Engineer: The target is the heme iron utilization protein from Opitutae.

Target sequence: MSTPESPLSSQDIARIIGHMNEDHADSVLAYAQHFGRLPEASAAQIVKLDADSLTMNAQIGNDSKTIKVPFGHSLESAHDAHMTMVQMSKAAKRALADKA

Starting antibody Fv, numbered sequentially along each chain: VH: EVQLVESGGGVVQPGGSLRLSCAASGFSFSVIDFHWVRQAPGKGLEWVSVIRYFGDKTYYADSVKGRFSISRDDSKNSLYLQMNSLRTEDTALYYCAKGPDPFSPDDDDDDTGLRVWGQGTTVTVSS VL: QSVLTQPPSASGTPGQRVTISCSGSSSIFGSYGVNWYQQLPGTAPKLLIYSNNKRPSGVPDRFSGSKSGTSASLAISGLQSEDEADYYCAAGVDDDSIVFGGGTKLTVL

Folding the sequences together gives this model.
Amino acid sequence: MSTPESPLSSQDIARIIGHMNEDHADSVLAYAQHFGRLPEASAAQIVKLDADSLTMNAQIGNDSKTIKVPFGHSLESAHDAHMTMVQMSKAAKRALADKA
Amino acid sequence: EVQLVESGGGVVQPGGSLRLSCAASGFSFSVIDFHWVRQAPGKGLEWVSVIRYFGDKTYYADSVKGRFSISRDDSKNSLYLQMNSLRTEDTALYYCAKGPDPFSPDDDDDDTGLRVWGQGTTVTVSS
Amino acid sequence: QSVLTQPPSASGTPGQRVTISCSGSSSIFGSYGVNWYQQLPGTAPKLLIYSNNKRPSGVPDRFSGSKSGTSASLAISGLQSEDEADYYCAAGVDDDSIVFGGGTKLTVL
């Protein structure tokens, strides 16, 4: 049985990381603050993305901390990646707004 | 500001070739799917082609398949349409158009809305 | 020939509510939301409605969309003279392409 075209290529990963860091920096910071449990973080960037997790560097004062956030499933397509990361953005922003 | 600017249109004879360009600015190019849509004089909109960011996959309307080739160059924020074996029925105003940002928290998973359109570039195929 | 069917014309007077229909097959309307585009004379199309009923920022709430089964509808309430334009419905097909309706010319009397 053939699988659908699902593996993220290195080019696809690079495009997603660049876009999230450039156009969705607010979401990336929210991921670090909420899923990374670093509410004091002032900035974050995604540095690695694979089918199971994303990895970020977060800034806390003069320090940098590396955080790995699992997706809870293995990403199988572009559509799955889009939906998963959008849901994470919504969940993180909602959770942070509730604590304020 | 978000902009798409088409160029490369002109007048050609049947069987000729043209290469259209679309320059993008004001947004992150890398995860956006881009489309060409055309409009013959006095007629409605006709979808021509898409290039998806995922895998650089390309798709074409049956009316242009085998004759047109869409491509992108992320380093130049540019989209291209190579048009070969042109026919009089290819005469139209050609628009490039930007698909949705698939990572926007405001968008739904069924969103195919073409958010931003260029002004168009005119292609005339006549003897 | 368009696989999405729209009436070729519609009309109304200022202040009225008008609707423009868009009919398609279940295969066309099953996978993606219906979009609507407004094209003012001599201009590029502008996205008016996406995902059946959502408005981009800047589109007035007197424009609304709906979809039921194989039919979609654009409603314009409080009709204004600047609403005189061509209106196109569109939908994604087979994950790969977009199909447009034939367009409806709206005249404001």
């Amino acid at each position: 049985m053939s699988t659908p075209e699902s593996p993220l290529s290195s080019q696809d990963i690079a495009r997603i990381i660049g876009h999230m860091n450039e156009d969705h920096a607010d979401s990336v910071l929210a991921y670090a603050q909420h899923f990374g449990r670093l509410p004091e973080a002032s900035a974050a960037q995604i540095v690695k993305l694979d089918a199971d997790s994303l990895t970020m560097n977060a800034q806390i004062g003069n320090d940098s901390k590396t955080i790995k956030v699992p997706f809870g499933h293995s990403l199988e397509s572009a559509h799955d990646a889009h939906m998963t990361m959008v849901q994470m953005s919504k969940a993180a922003k909602r959770a942070l707004a509730d604590k304020a | 500001e978000v902009q798409l600017v088409e160029s490369g249109g002109g007048v050609v004879q049947p069987g000729g070739s043209l290469r259209l360009s679309c320059a993008a600015s004001g947004f992150s190019f890398s995860v956006i799917d881009f489309h060409w849509v055309r409009q013959a004089p006095g007629k409605g909109l006709e979808w021509v082609s898409v290039i998806r960011y995922f895998g650089d996959k390309t798709y074409y309307a049956d009316s242009v398949k085998g004759r047109f080739s869409i491509s992108r160059d992320d380093s130049k924020n540019s989209l291209y349409l190579q048009m070969n074996s042109l026919r009089t029925e290819d005469t139209a105003l050609y628009y490039c158009a930007k698909g949705p940002d698939p990572f926007s928290p405001d968008d739904d998973d069924d969103d195919t809305g073409l958010r931003v359109w260029g002004q168009g570039t005119t292609v005339t195929v006549s003897s | 020939q368009s696989v999405l069917t729209q009436p070729p014309s519609a009309s109304g007077t200022p202040g009225q509510r008008v609707t423009i229909s868009c009919s398609g097959s279940s295969s066309i309307f099953g996978s993606y939301g219906v979009n609507w585009y407004q094209q003012l004379p001599g201009t590029a199309p502008k996205l008016l409605i996406y995902s059946n009923n959502k408005r981009p920022s800047g589109v007035p709430d007197r424009f609304s969309g709906s979809k039921s089964g194989t039919s979609a509808s654009l409603a314009i309430s409080g009709l204004q003279s600047e609403d005189e334009a061509d209106y196109y419905c569109a939908a994604g097909v087979d994950d790969d392409s977009i199909v447009f309706g034939g367009g409806t010319k709206l005249t404001v009397l």

Analyst: Every structure and outcome here comes from computed predictions, not from measurement.

Engineer: Would swapping the starting antibody for the heavy Val31Ile variant improve our hit?

Analyst: No, it's a predicted setback. Heavy Val31, in CDR-H1, rests against target Arg15, Ile16 and His19. Isoleucine loses the Ile16 contact, and neighboring heavy Ser30 loses its hydrogen bond to the target's Arg15 backbone. There may be too little room for the extra carbon, so valine stays.

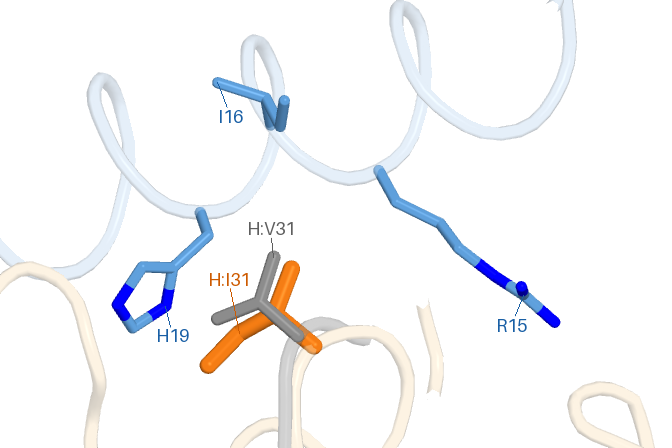
Heavy Val31Ile, with the old side chain gray, the new one orange, and target Arg15, Ile16 and His19 blue. Dashes in these pictures mark polar contacts in a single prediction; only those that persist from model to model count as bonds in the text.

Engineer: Is heavy Arg52Gln with heavy Asp56Gly an improvement over the parent sequence?

Analyst: No, it's modelled as a large step backward. In CDR-H2, heavy position 52 has no lasting target contact with either residue, while glycine removes heavy Asp56's salt bridge to target Arg15. Two hydrogen bonds to that arginine also go, though heavy Ser28 gains others to target Glu22 and Asp23. Losing the charge pair is a plausible cause, but the edits aren't tested separately.

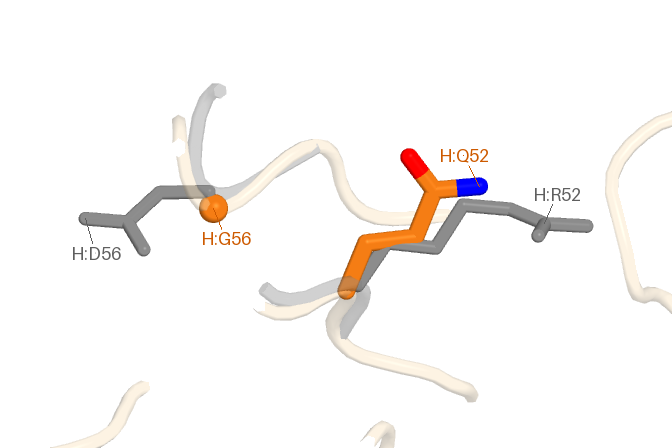
Heavy Asp56Gly and Arg52Gln, with the old binder superimposed on the new pose.

Engineer: Tell me whether or not heavy Ser30Phe compromises binding.

Analyst: Predicted binding is severely compromised. Heavy Ser30 lies against target Arg15 and hydrogen-bonds to its backbone. Phenylalanine has no hydroxyl and may be too bulky so near the helix. The variant can't be placed reliably, so its contacts are unknown.

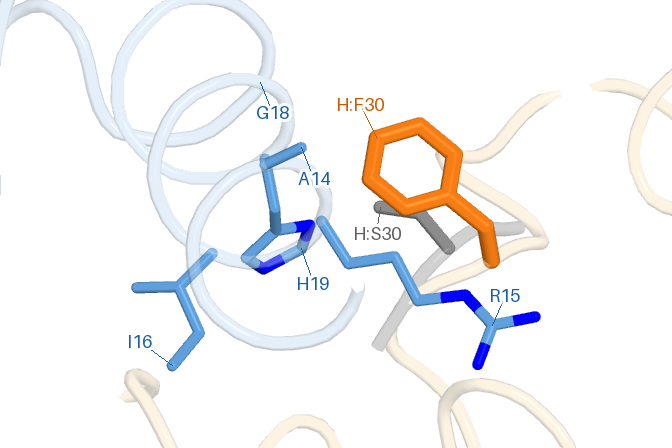
Heavy Ser30Phe overlaid on the parent's pose, with target Ala14, Arg15, Ile16, Gly18 and His19.

Engineer: Does heavy Asp101Glu improve binding, or is it a liability?

Analyst: It's a major predicted liability. Heavy Asp101, in CDR-H3, hydrogen-bonds to target His19 and His24, despite the nearby negative charge of target Asp23. Glutamate keeps the acid but adds a carbon, and the binding geometry becomes uncertain. Aspartate's shorter reach probably suits the two histidines.

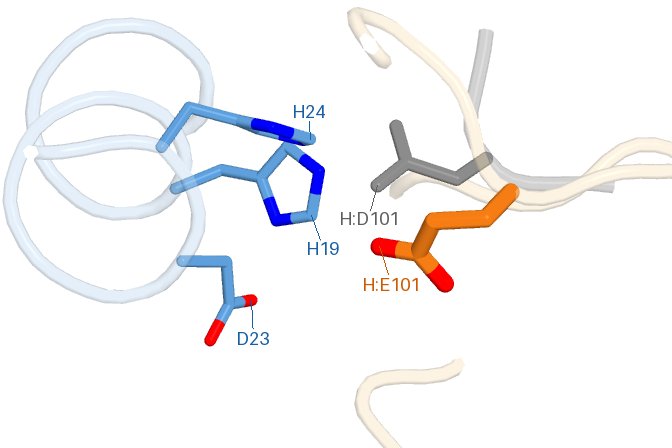
Heavy Asp101Glu beside target His19, Asp23 and His24.

Engineer: Is binding preserved, improved or reduced following heavy Ser104Asp?

Analyst: Improved, in the prediction, so the edit joins the parent sequence. At this CDR-H3 position, serine and aspartate both just graze target His24 and Val86. The edit adds a negative charge with little bulk, but the contacts don't explain the gain.

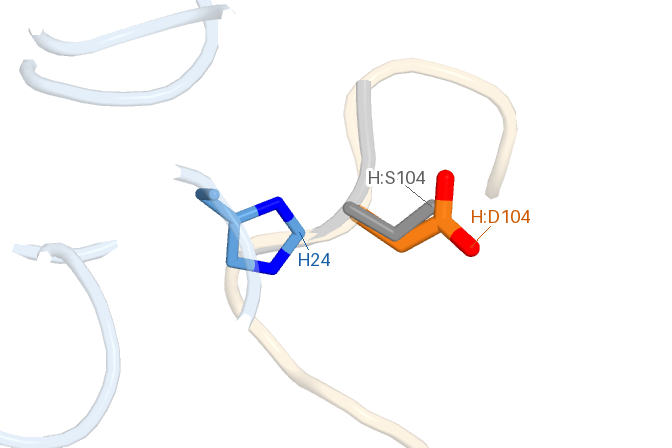
Heavy Ser104Asp near target His24.

Engineer: Would switching to the heavy Pro102Leu variant improve our hit?

Analyst: No, the prediction is a large setback. Leucine meets target His82 as proline does, but heavy Tyr53 loses its hydrogen bond to that histidine and its packing against target Arg15 and Ile16. Proline restricts the backbone, so it may hold CDR-H3 in a shape that also lets CDR-H2 settle.

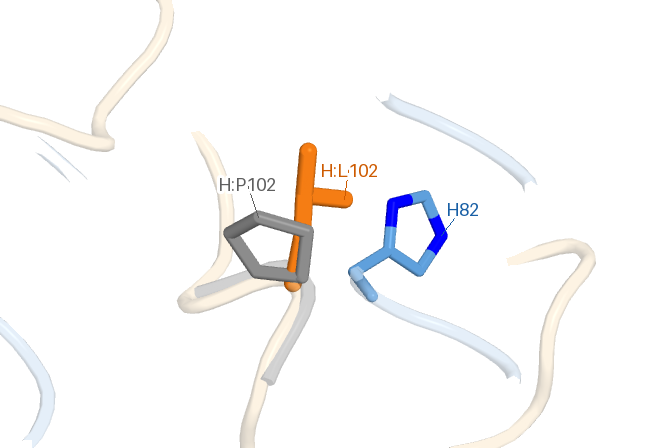
Heavy Pro102Leu beside target His82.

Engineer: Is heavy Pro102Ser an improvement over the parent sequence?

Analyst: No, predicted binding takes a big step backward. Where proline sits against target His82, serine yields no dependable arrangement of the complex. A larger hydrophobic residue and a small polar one both fare badly, which suggests that the ring itself matters.

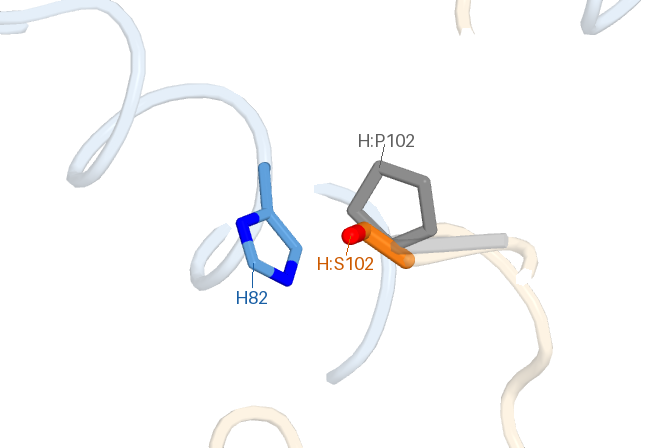
Heavy Pro102Ser with target His82.

Engineer: Tell me whether or not heavy Asp109Pro with light Ser31Arg compromises binding.

Analyst: It doesn't; predicted binding strengthens, and both edits carry forward. Heavy Asp109, in CDR-H3, touches target His79 and Met83, whereas proline lies against His82, Met83 and Val86, a largely nonpolar patch that may suit its ring. Light position 31, in CDR-L1, goes from no stable contact to brushing target His79.

Heavy Asp110 also gains a hydrogen bond to that histidine, while heavy Ser28 and Ser30 each lose one elsewhere. Neither edit can be credited alone.

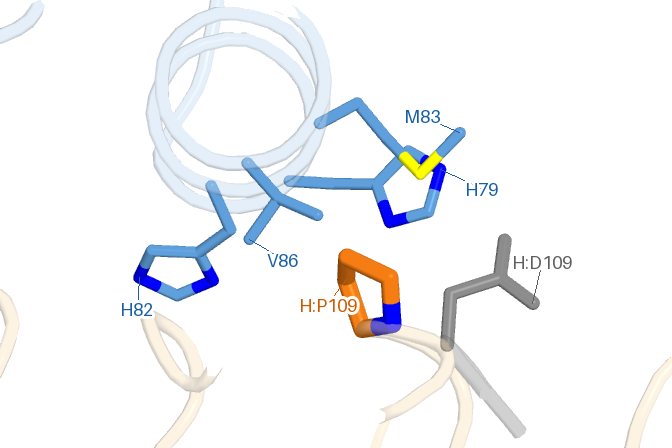
Heavy Asp109Pro with target His79, His82, Met83 and Val86.

Engineer: Does heavy Asp104Tyr improve binding, or is it a liability?

Analyst: It's computed to be a serious liability. Tyrosine presses against target His24, which aspartate only skims, and heavy Ser28 and Ser30 regain their hydrogen bonds. However, heavy Pro109 loses contact with target His82 and Val86. Accommodating the large ring may shift the rest of CDR-H3.

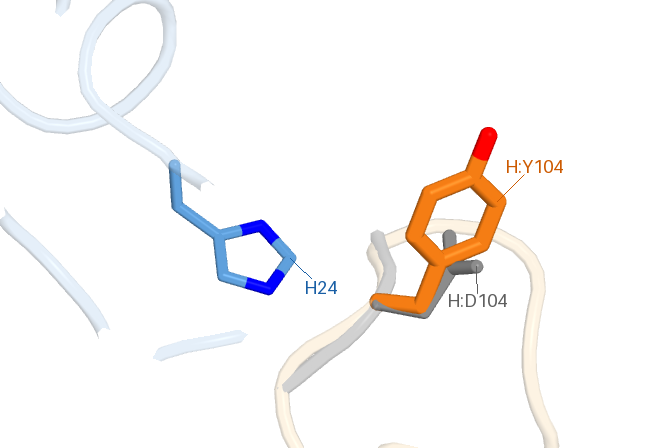
Heavy Asp104Tyr beside target His24.

Engineer: Is binding preserved, improved or reduced following heavy Pro102Arg with light Arg31Leu?

Analyst: Sharply reduced, by prediction. In the parent sequence, heavy Pro102 contacts target His82 and light Arg31 grazes target His79; the variant has no trustworthy placement to compare. The result fits the earlier replacements of this proline, though the light edit may contribute.

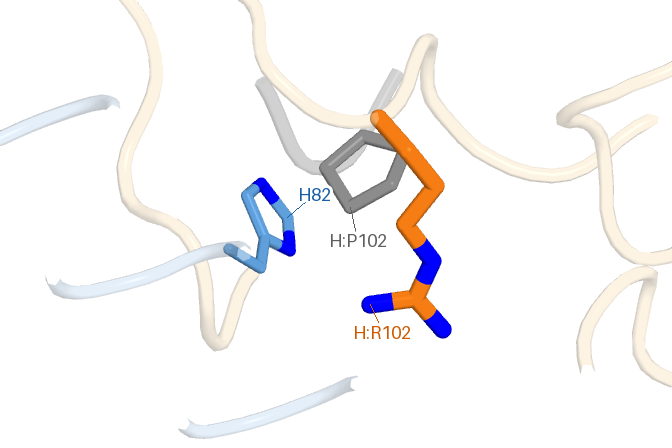
Heavy Pro102Arg with target His82.

Engineer: Would swapping the parent sequence for the heavy Phe54Val variant improve our hit?

Analyst: No, it's a lateral change in predicted binding, and phenylalanine stays. This CDR-H2 ring covers target Pro7, Leu8, Asp12 and Ala78, while valine reaches only Ala78. Heavy Ser28 gains a hydrogen bond to target His19. Either the ring adds little or its loss is offset.

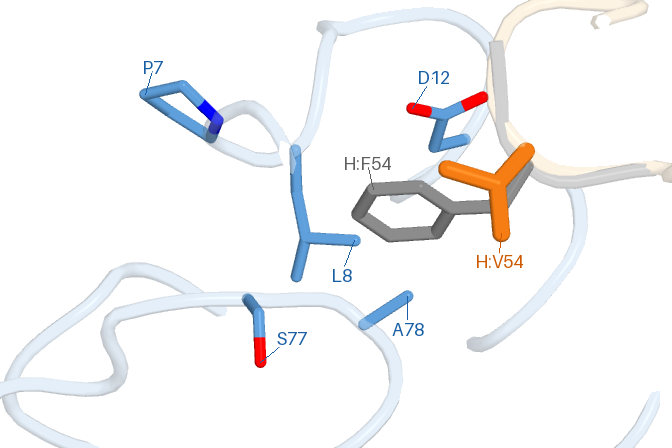
Heavy Phe54Val with target Pro7, Leu8, Asp12, Ser77 and Ala78.

Engineer: Is heavy Val31Ala an improvement over the parent sequence?

Analyst: Yes, a predicted improvement, and it is kept. Valine touches target Arg15 and His19, and alanine retains only His19. But heavy Ser28 now nestles against that histidine and gains hydrogen bonds to it, including a backbone one. Given the setback with isoleucine, a smaller side chain probably lets CDR-H1 fit the helix more closely.

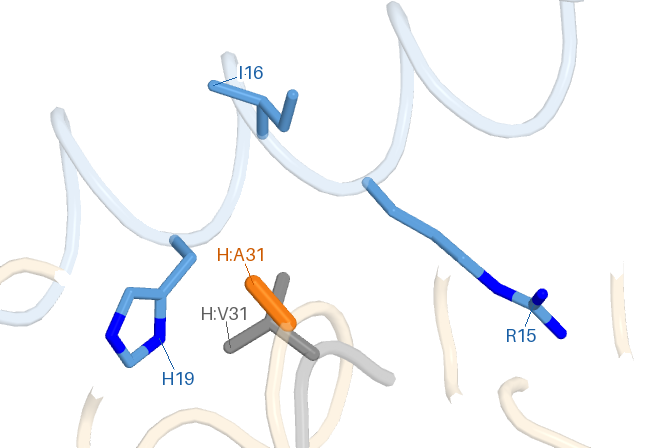
Heavy Val31Ala with target Arg15, Ile16 and His19.

Engineer: Tell me whether or not heavy Asp101Tyr with heavy Phe103Trp compromises binding.

Analyst: Binding is expected to be badly compromised. Heavy Phe103 sits among target Ile16, His19, Met20, His24, His82 and Met85, while heavy Asp101 bridges target His19 and His24. Both edits add bulk, and one removes the acid. Crowding is plausible, but the modelled complex is too uncertain to show it or to separate the edits.

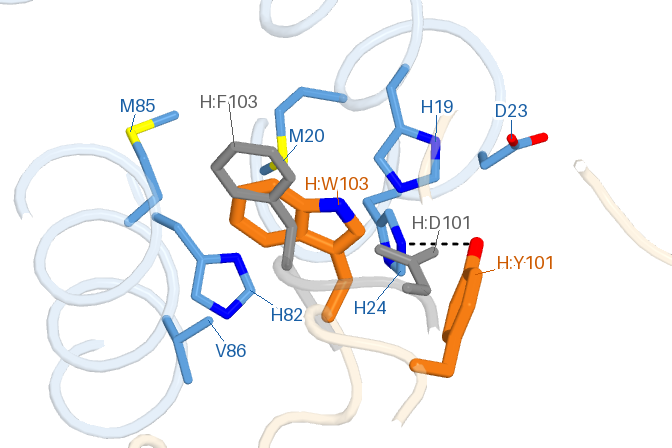
Heavy Phe103Trp and Asp101Tyr with target His19, Met20, Asp23, His24, His82, Met85 and Val86.

Engineer: Does heavy Phe103Ser improve binding, or is it a liability?

Analyst: It's a severe liability in the prediction, and no convincing binding mode emerges. Phenylalanine suits a pocket lined by the target's methionines, isoleucine and histidine rings. Small, polar serine would presumably leave much of it unfilled.

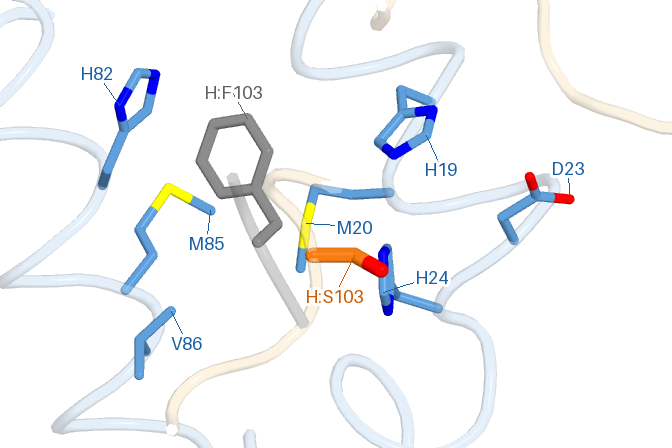
Heavy Phe103Ser overlaid on the parent's pose, with target His19, Met20, Asp23, His24, His82, Met85 and Val86.

Engineer: Is binding preserved, improved or reduced following heavy Phe54Ala?

Analyst: Preserved, as modelled, and the parent sequence stands. Alanine gives up the ring's contacts with target Pro7 and Leu8 and scarcely reaches Asp12 and Ala78. Heavy Lys57 gains a hydrogen bond to target Ser6. As with valine, broad packing here appears dispensable.

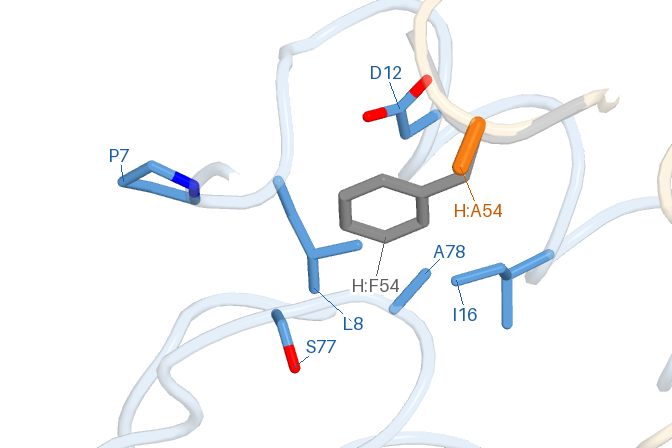
Heavy Phe54Ala with target Pro7, Leu8, Asp12, Ile16, Ser77 and Ala78.

Engineer: Would adopting heavy Tyr53Trp with light Ile98Leu improve our hit?

Analyst: No, it's a computed setback. Tryptophan keeps tyrosine's contacts with target Arg15 and Ile16 and adds Asp12 and Ala78, but loses both the packing and the hydrogen bond with His82. Heavy Ser30 and Phe54 also shed contacts. Light position 98, in CDR-L3, makes no consistent target contact either way. The missing hydroxyl is a reasonable suspect, though this trial doesn't isolate it.

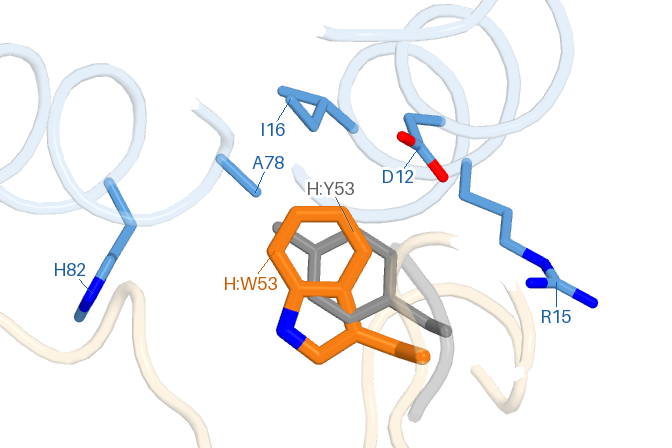
Heavy Tyr53Trp with target Asp12, Arg15, Ile16, Ala78 and His82.

Engineer: Is heavy Asp104Ser an improvement over the parent sequence?

Analyst: No, predicted binding is on par, so aspartate stays. Both residues only brush target His24 and Val86, though with serine, heavy Ser30 loses a hydrogen bond to the target's His19 backbone. Undoing the earlier edit has no clear cost, so its benefit may depend on the surrounding sequence.

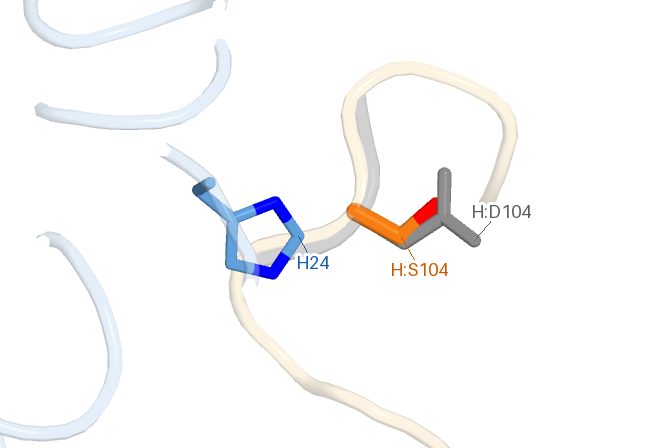
Heavy Asp104Ser near target His24.

Engineer: Which design comes out best overall?

Analyst: The one carrying heavy Val31Ala, Ser104Asp and Asp109Pro with light Ser31Arg. Its predicted binding is far better than the starting antibody's, and its interface is modelled with confidence.

Final sequence: VH: EVQLVESGGGVVQPGGSLRLSCAASGFSFSAIDFHWVRQAPGKGLEWVSVIRYFGDKTYYADSVKGRFSISRDDSKNSLYLQMNSLRTEDTALYYCAKGPDPFDPDDDPDDTGLRVWGQGTTVTVSS VL: QSVLTQPPSASGTPGQRVTISCSGSSSIFGRYGVNWYQQLPGTAPKLLIYSNNKRPSGVPDRFSGSKSGTSASLAISGLQSEDEADYYCAAGVDDDSIVFGGGTKLTVL

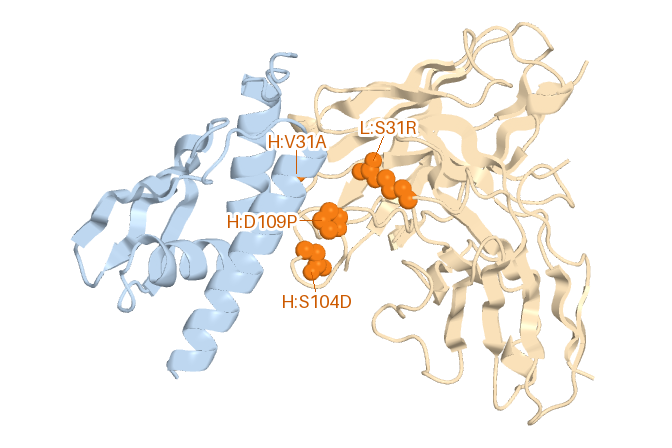
The final complex, with the target pale blue, the binder pale orange and the side chains that differ from the start as orange spheres.

Engineer: What does this target want from a binder?

Analyst: The predictions favor a heavy chain fitted closely to the helices around target His19 and His82. In CDR-H3, that means a short acid at heavy 101 for target His19 and His24, proline at heavy 102 against target His82, and phenylalanine at heavy 103 in the pocket. Heavy Pro109 against target His82 and Met83 is favored together with light Arg31.

Along target Arg15 and His19, they favor small residues: serine at heavy 30 and alanine at heavy 31. Paired edits suggest, less firmly, keeping heavy Asp56 for its salt bridge and heavy Tyr53 for its hydrogen bond to target His82. Heavy 54 tolerates valine or alanine, and heavy 104 accepts aspartate or serine.

They argue against added bulk at heavy 30, 31, 101 and 104, against replacing heavy Pro102, and against a small polar residue at heavy 103.